# Mutating a helical minibinder against a bacterial SGNH hydrolase-type esterase

Target sequence: MKHLFIAALCLAGFMQVVAQEPLKDWANFGRYKEANAAVQQPVKAVFMGNSITDGWPSADPDFFTKNGYVGRGIGGQVSAQMLMRFRQDVINLKPQAVVILAGTNDLAHNDYAVTPEQTFDNVVSMVQLAQANGIKVILCSTLPAYQFGWRPELKPAEDIKAFNKKVKAYADAHDILYVDYHSAMKDERDGLPEKYSKDGVHPTLEGYKVMEKLVQEALQKVVK

Starting minibinder: MKLTKEERKHYIKNYKNLKKKYKKALKEYKKNPSEDKKELVVGLMYDIKDAVFMMKGVLKQLE

In silico complex, binder last:
Amino acid sequence: MKHLFIAALCLAGFMQVVAQEPLKDWANFGRYKEANAAVQQPVKAVFMGNSITDGWPSADPDFFTKNGYVGRGIGGQVSAQMLMRFRQDVINLKPQAVVILAGTNDLAHNDYAVTPEQTFDNVVSMVQLAQANGIKVILCSTLPAYQFGWRPELKPAEDIKAFNKKVKAYADAHDILYVDYHSAMKDERDGLPEKYSKDGVHPTLEGYKVMEKLVQEALQKVVK
Amino acid sequence: MKLTKEERKHYIKNYKNLKKKYKKALKEYKKNPSEDKKELVVGLMYDIKDAVFMMKGVLKQLE
Repeated sequence: MKHLFIAALCLAGFMQVVAQEPLKDWANFGRYKEANAAVQQPVKAVFMGNSITDGWPSADPDFFTKNGYVGRGIGGQVSAQMLMRFRQDVINLKPQAVVILAGTNDLAHNDYAVTPEQTFDNVVSMVQLAQANGIKVILCSTLPAYQFGWRPELKPAEDIKAFNKKVKAYADAHDILYVDYHSAMKDERDGLPEKYSKDGVHPTLEGYKVMEKLVQEALQKVVK
Repeated sequence: MKLTKEERKHYIKNYKNLKKKYKKALKEYKKNPSEDKKELVVGLMYDIKDAVFMMKGVLKQLE
């Protein structure tokens, strides 16, 4: 009896020391918590993605506000983080459609352990979650890049094309609309020309306008 | 897999180079604002964020 109480007190002290480390919000559930509470229905589309989606509403806010579109990108994120927050930041907003743009940060190895196959599996999982909740899906090609500024030793152009081939094949096989930003925006290096990106990855307003024309055409087919 | 000393130096050097580019781009934007300069500053901010995320993930997995 006394030894059990002493052991319980030692465990409680040990657990308190371990629990003193701050919890990490790896998927950044906090980023859109307040914005989600303020969302007004109807939501025609949610744009899920990374920094390319994150920067889009700031670059062209009228494209989002005038169309009933909601941006839910988070800079730096890999597909696993997008999948983790998919219910909070997409499904719970009850959109008619979701636009999924994922792959750049995974192919840059922001999550060292992830493979292109696992990245693709995460995209498929997001598609299936959306469809299970009555949300129409639009899949997008990962934008062209011949270099990443934070990983300049990588040569991503061929990896991006190979990944996009998998996403397109999946979209075609499952009657999912595919928006091909890559073909529309690439230069002869299979990267972004200067008019579409100043750092080779993140779009200019001119680059976003090309993306808007393509995705709007697809959205018109699936949202009212 | 553990990063070599050379790989660790490479990532730190690249991060420092990105910060230098960002500081220069921000200075030029403040001096003579334009949409092109703003777009470069924003792109470099995201590049730095990706560098920090990658270094934290890679270093933590190898410790």

The target is a bacterial protein with an SGNH hydrolase-type esterase domain, and the site is formed largely by its loops. Helix 1 of the 63-residue binder lies against target G149–E153, while helix 2 runs from target K198 and L205 past H202 and G75 to N110. All structures and changes in binding are predictions, not measurements. Each variant is compared with the template, the best design up to that point, and every mutation is in the binder.

## D47→S/F53→N

D47 rests on target W150, near the like-charged D199, and F53 on target Q81 and N110. By the model, the variant is about as likely to bind as the starting design, which remains the template. In a shifted pose, S47 hydrogen-bonds to target D199, and N53 to Q81 and the G76 backbone. The new bonds may simply offset lost packing.

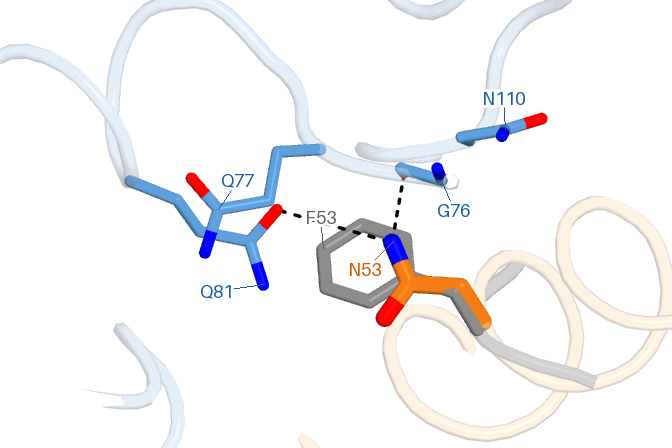
F53→N near target G76, Q81 and N110, with the old binder laid onto the new pose (old side chain gray, new orange, target blue). The close-ups each come from a single predicted structure, whose polar contacts are dashed; the text goes by what most predictions agree on, which may be fewer bonds.

## L40→I/G43→S/Y46→A/D50→Q

L40 touches target K198, and G43 grazes D199 and H202. Y46 lies against target S51, D54, G55, G75 and H202, while D50 bonds to N110 and rests on W150. Predicted binding becomes far less likely. Q50 adds hydrogen bonds to target S51 and N105, but A46 retains only H202. Removing the broadly packed ring is a plausible cause.

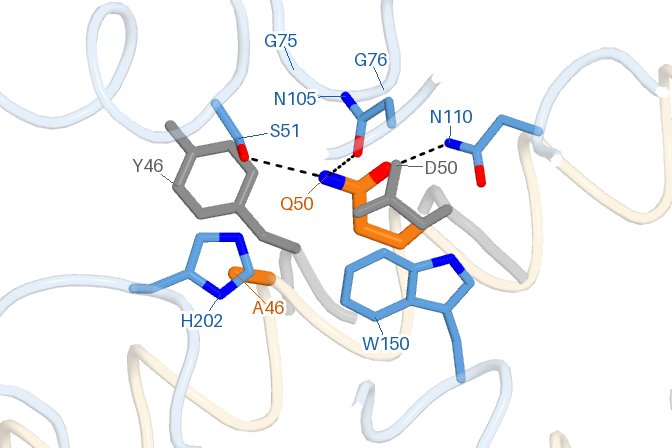
D50→Q and Y46→A among target S51, N105, N110 and H202.

## L18→I/L40→M/L44→G/Y46→F

L18 contacts target G149 and W150, L40 meets K198, L44 skims D199, and Y46 fills the space by S51 and H202. The model finds this variant far less likely to bind and cannot place it reliably. Glycine may weaken helix 2, or the tyrosine hydroxyl may matter, but neither effect is isolated.

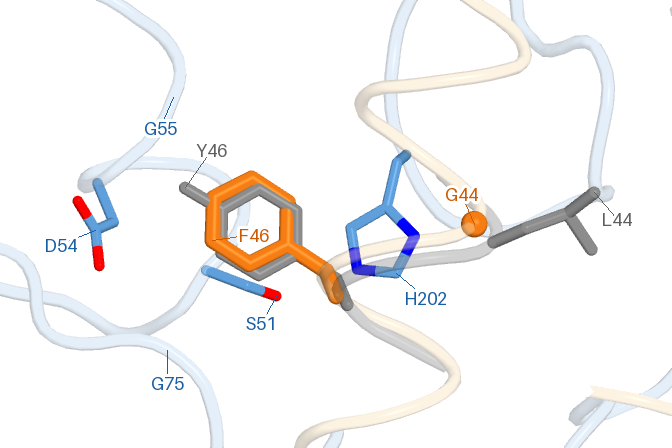
Y46→F and L44→G, with target S51, D54 and H202.

## D50→N/M54→F

D50 bonds to target N110 beside W150, and M54 leans on R151. The variant is more likely to bind, by the model, and becomes the template. N50 keeps those contacts and adds a bond to target N105, while F54 reaches Y112 as well as R151. A neutral amide may be easier to bury than a carboxylate, and a ring offers arginine a flat face, so either could contribute.

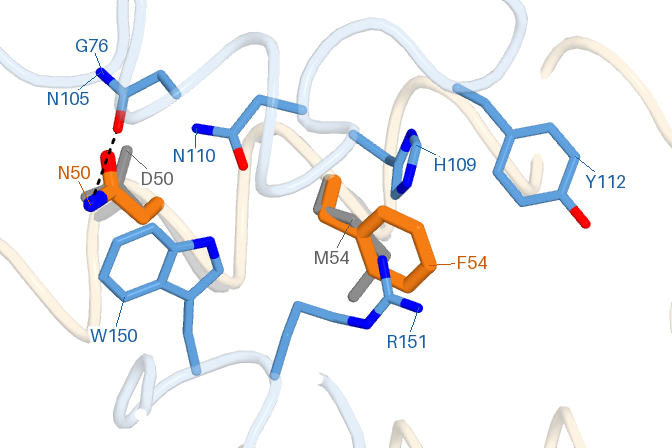
D50→N and M54→F beside target N105, N110, Y112 and R151.

## G43→D/Y46→L/F54→M/Q61→L

The G43 backbone bonds to target H202, which Y46 also contacts. F54 touches target R151 and, like Q61, Y112. This combination is predicted to be far less likely to bind, and no dependable pose emerges. It removes two interface rings and would put an acid near target D199, any of which could be costly.

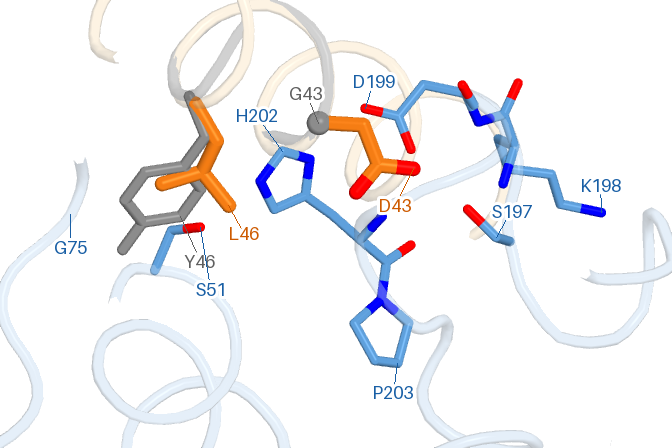
Y46→L and G43→D, laid onto the earlier pose, near target S51, D199 and H202.

## L3→G/N14→F/N50→H/Q61→V

L3 brushes target Y112, and Q61 rests on it. N14 bonds to the backbone of target G149 and W150, and N50 to N105 and N110. The modelled likelihood of binding falls steeply. F14 packs without hydrogen bonding, H50 bonds instead to target S51 and G76, and binder L18 and D47 leave W150. The larger side chains may pry the binder off this loop.

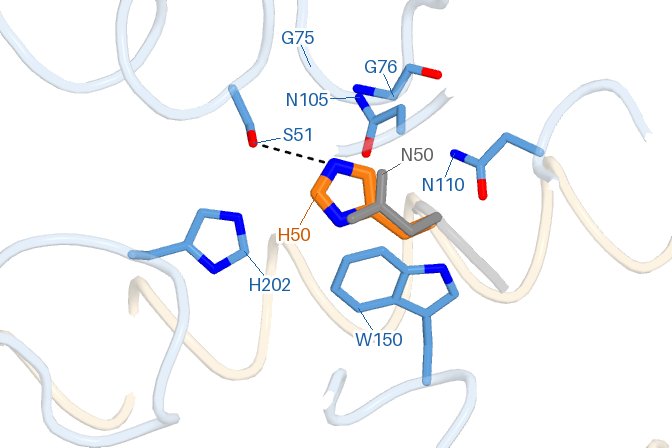
N50→H among target S51, G76, N110 and W150.

## N50→W/F53→E

N50 bonds to target N105 and N110, and F53 covers G76 and N110. Binding is much less likely in the model. W50 lies on target G75, G76 and W150, E53 finds no lasting partner, and the shifted pose takes binder Y46 off D54 and G75. Tryptophan is probably too large here.

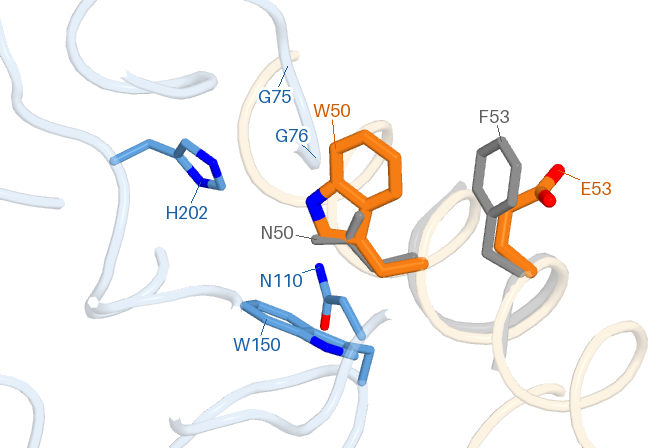
N50→W and F53→E near target G75, G76 and W150, with the old binder laid onto the new pose.

## Y46→L/A51→R

Y46 spans target S51, D54, G55, G75 and H202, whereas A51 hardly reaches W150. The pair makes predicted binding far less likely. The pose shifts, and L46 keeps only target H202. R51 bonds to the target W150 backbone but approaches R151, so repulsion may compound the lost packing.

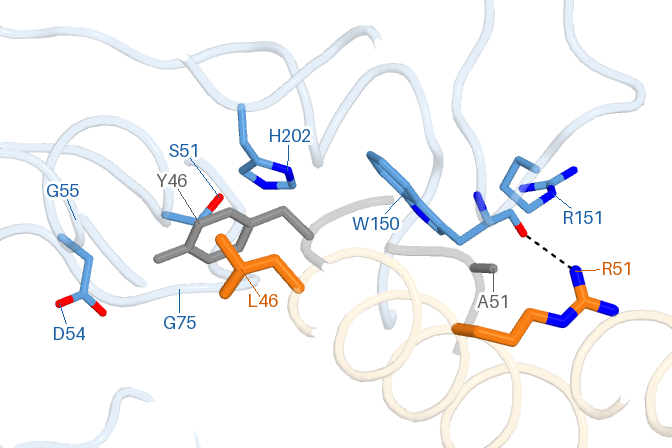
Y46→L and A51→R, with target G75, W150, R151 and H202.

## G43→A/F53→I

G43 bonds through its backbone to target H202, and F53 lies on G76 and N110. The model rates this variant more likely to bind, making it the new template. A43 meets target D199 and I53 adds D111, although binder N50 loses its bond to N105. Alanine may steady the helix, and isoleucine may fit the loop more closely.

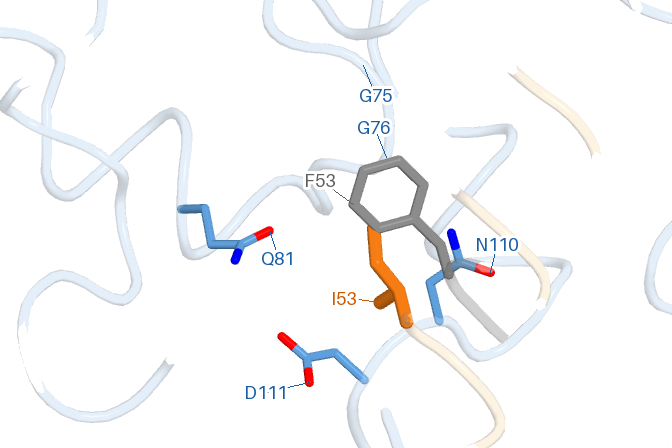
F53→I against target G76, N110 and D111.

## Y11→H/Y29→F/K38→L/N50→H

Y11 bonds to target E153 and N50 to N110, while Y29 and K38 have no regular target partner. The variant is less likely to bind, by the model. H11 moves to target R151, and H50 trades N110 for S51 and H202. F29 and L38 touch the target's N-terminal segment. A ring at position 50 again accompanies a loss, suggesting crowding.

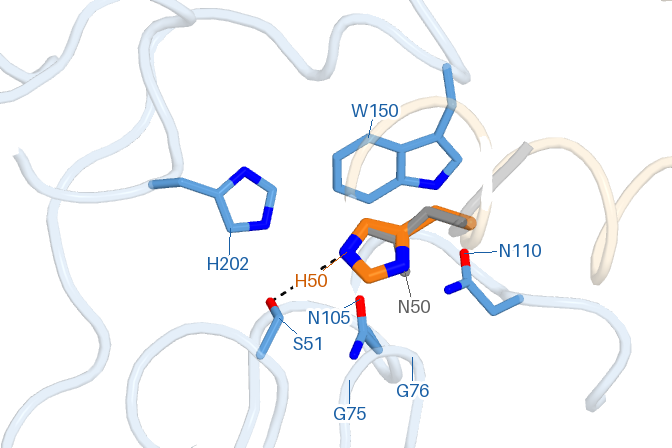
N50→H near target S51, G75, W150 and H202.

## K30→R/N50→G

K30 makes no lasting target contact, and N50 engages target N110 and W150. The predicted likelihood of binding is essentially unchanged, so the template stands. R30 remains unengaged, and G50 only grazes the former partners of N50. The hydrogen bond thus seems dispensable, and avoiding bulk may matter more.

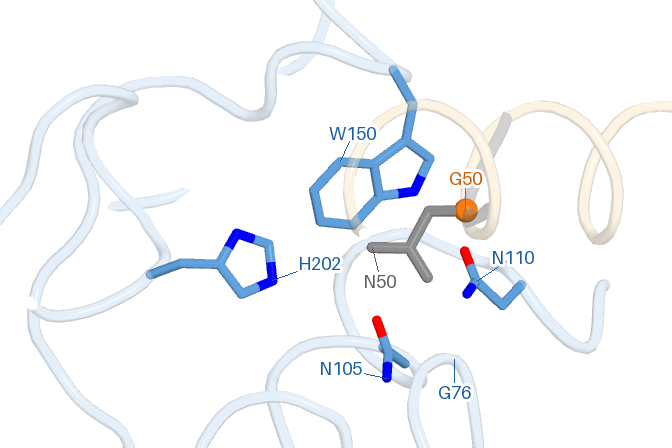
N50→G beside target N110 and W150.

## K30→Y/F54→E

K30 has no consistent target partner, while F54 rests on target R151. The model makes binding far less likely and settles on no reliable pose. Glutamate could in principle pair with arginine, but the result suggests that nonpolar packing matters more here. An effect of Y30 cannot be excluded.

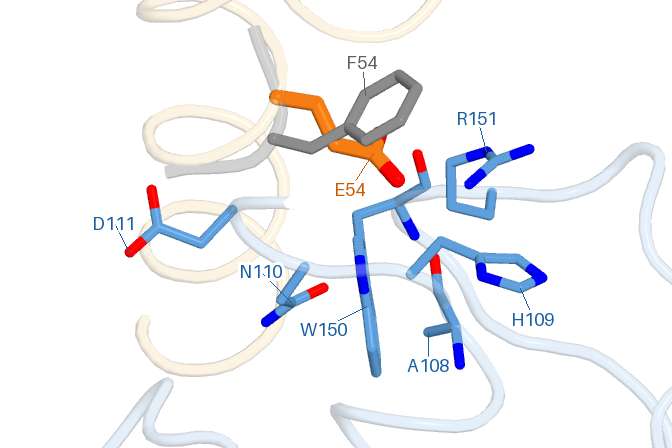
F54→E, laid onto the earlier pose, near target N110, W150 and R151.

## L3→I/H10→A/E35→Q/E39→D

L3 has no stable target contact, H10 skims target P152 and E153, and E35 grazes L205. E39 touches target T204 and bonds to the L205 backbone. This variant is predicted to be more likely to bind and takes over as template. Q35 now rests on target L205, D39 preserves the glutamate's contacts, and I3 and A10 are unengaged. Removing a charge beside leucine may help, but the contacts explain little of the gain.

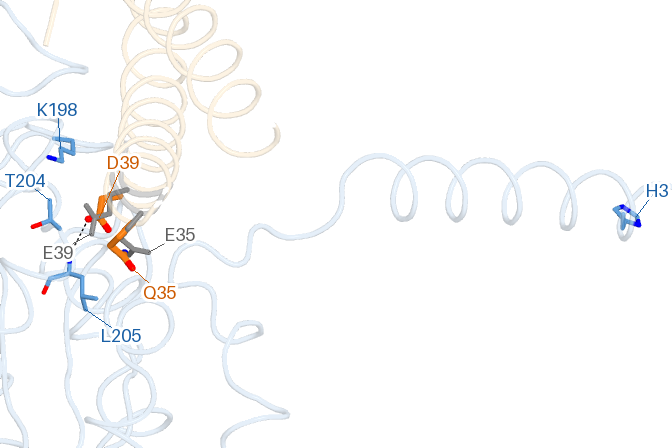
E39→D and E35→Q beside target T204 and L205.

## K38→N/D47→Y

K38 scarcely touches target S58, and D47 sits against D199. The variant is far less likely to bind, according to the model. Y47 makes extensive contacts, including bonds to target G149 and D199, and N38 touches I6. However, the pose shifts, and binder D39 loses its bond to L205 while L40 leaves K198. The ring appears to gain contacts by displacing its own helix.

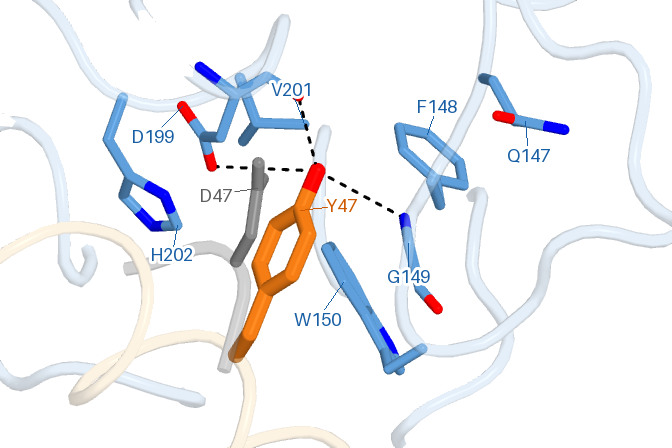
D47→Y among target G149, W150, D199 and H202.

## D39→L/A43→H

D39 bonds to the target L205 backbone, and A43 fits against D199. Modelled binding becomes much less likely. L39 packs on target A59, T204 and L205 without that bond, and H43 reaches H202 and P203. The binder shifts and loses the salt bridge from its D36 to target K198, plausibly because histidine needs too much room.

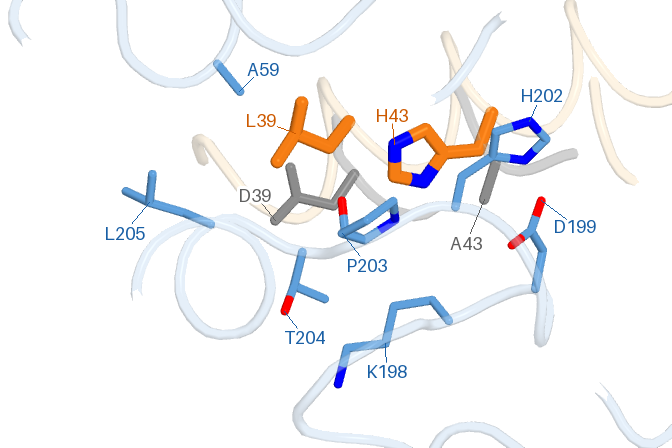
D39→L and A43→H near target H202, P203, T204 and L205.

## L18→Y/K49→R

L18 touches target W150, and K49 bonds to the G75 backbone. The model finds binding neither more nor less likely, and the template is retained. Y18 contacts target G149 instead. R49 forms a salt bridge with target D54 but approaches R31, so attraction and repulsion may cancel.

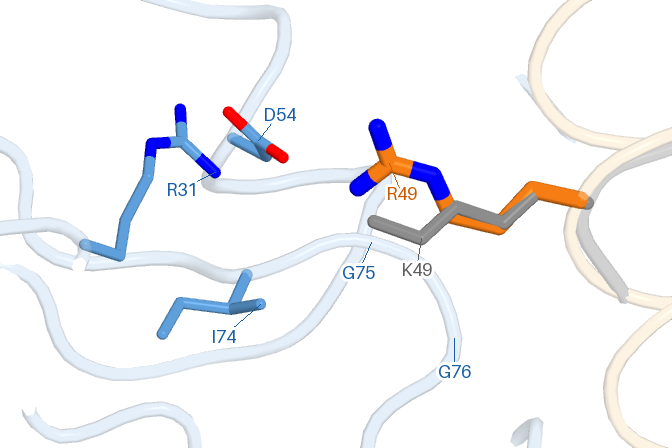
K49→R with target R31, D54 and G75.

## N14→I/D47→N

N14 bonds to the target G149 backbone and touches P152, while D47 adjoins D199. Predicted binding is far less likely, and the binder adopts a different pose. I14 has no lasting contact, and N47 bonds to target D111. Since serine was tolerated at position 47, losing the N14 bond is a reasonable suspect, though unproven.

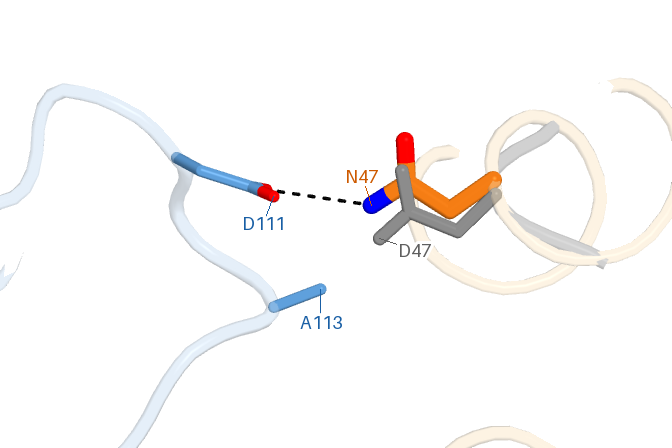
D47→N near target D111 and A113, with the old binder laid onto the new pose.

## M1→A/Y11→M

M1 brushes target R151, and Y11 bonds to E153. By the model, the variant is about equally likely to bind, and it is not carried forward. Neither new residue holds a target contact, which suggests that the bond to E153 contributes little.

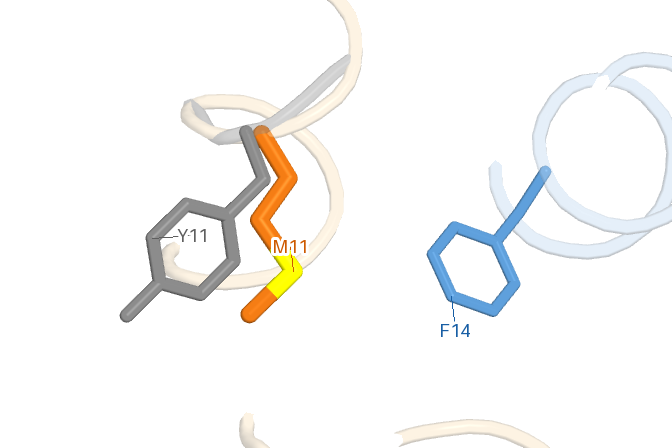
Y11→M with target F14, the old binder laid onto the new pose.

## The final design

The best design carries L3→I/H10→A/E35→Q/E39→D/G43→A/D50→N/F53→I/M54→F. The model places it confidently and finds it far more likely to bind than the starting design.

Final sequence: MKITKEERKAYIKNYKNLKKKYKKALKEYKKNPSQDKKDLVVALMYDIKNAVIFMKGVLKQLE

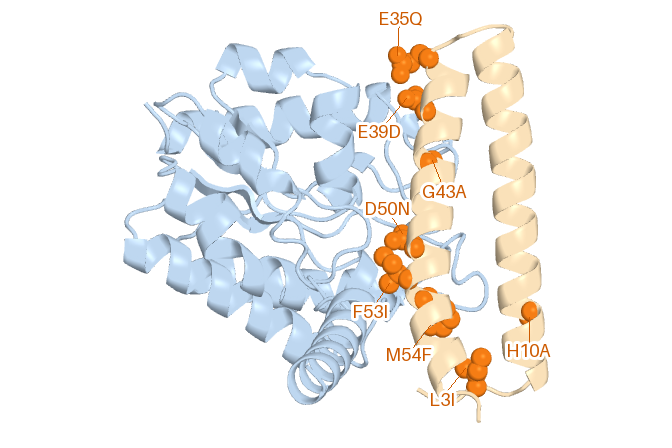
The final complex, with the target pale blue, the binder pale orange and the side chains that differ from the start as orange spheres.

## What the target wants from a binder

The predictions favor an interface carried by helix 2, with tyrosine at binder position 46. In the final design it packs on target S51, G75 and H202 and bonds to D54 and G55. Every variant replacing it fares far worse, although each includes other mutations. Around it, the model prefers compact residues: alanine at 43, aspartate or serine at 47, and asparagine or even glycine at 50.

At one end of this helix, the predictions favor nonpolar packing, with I53 on target G76, N110 and D111, and F54 on R151. At the other, they favor keeping the salt bridge from D36 to target K198 and a short acid at 39 for the L205 backbone, with Q35 alongside. On helix 1, N14 seems worth keeping for the target G149 backbone, whereas positions 11 and 18 tolerate some change.

The predictions disfavor variants with rings at 43, 47 or 50, glutamate at 53 or 54, or arginine at 51 near target R151. Added contacts seem of little use when they push helix 2 out of position.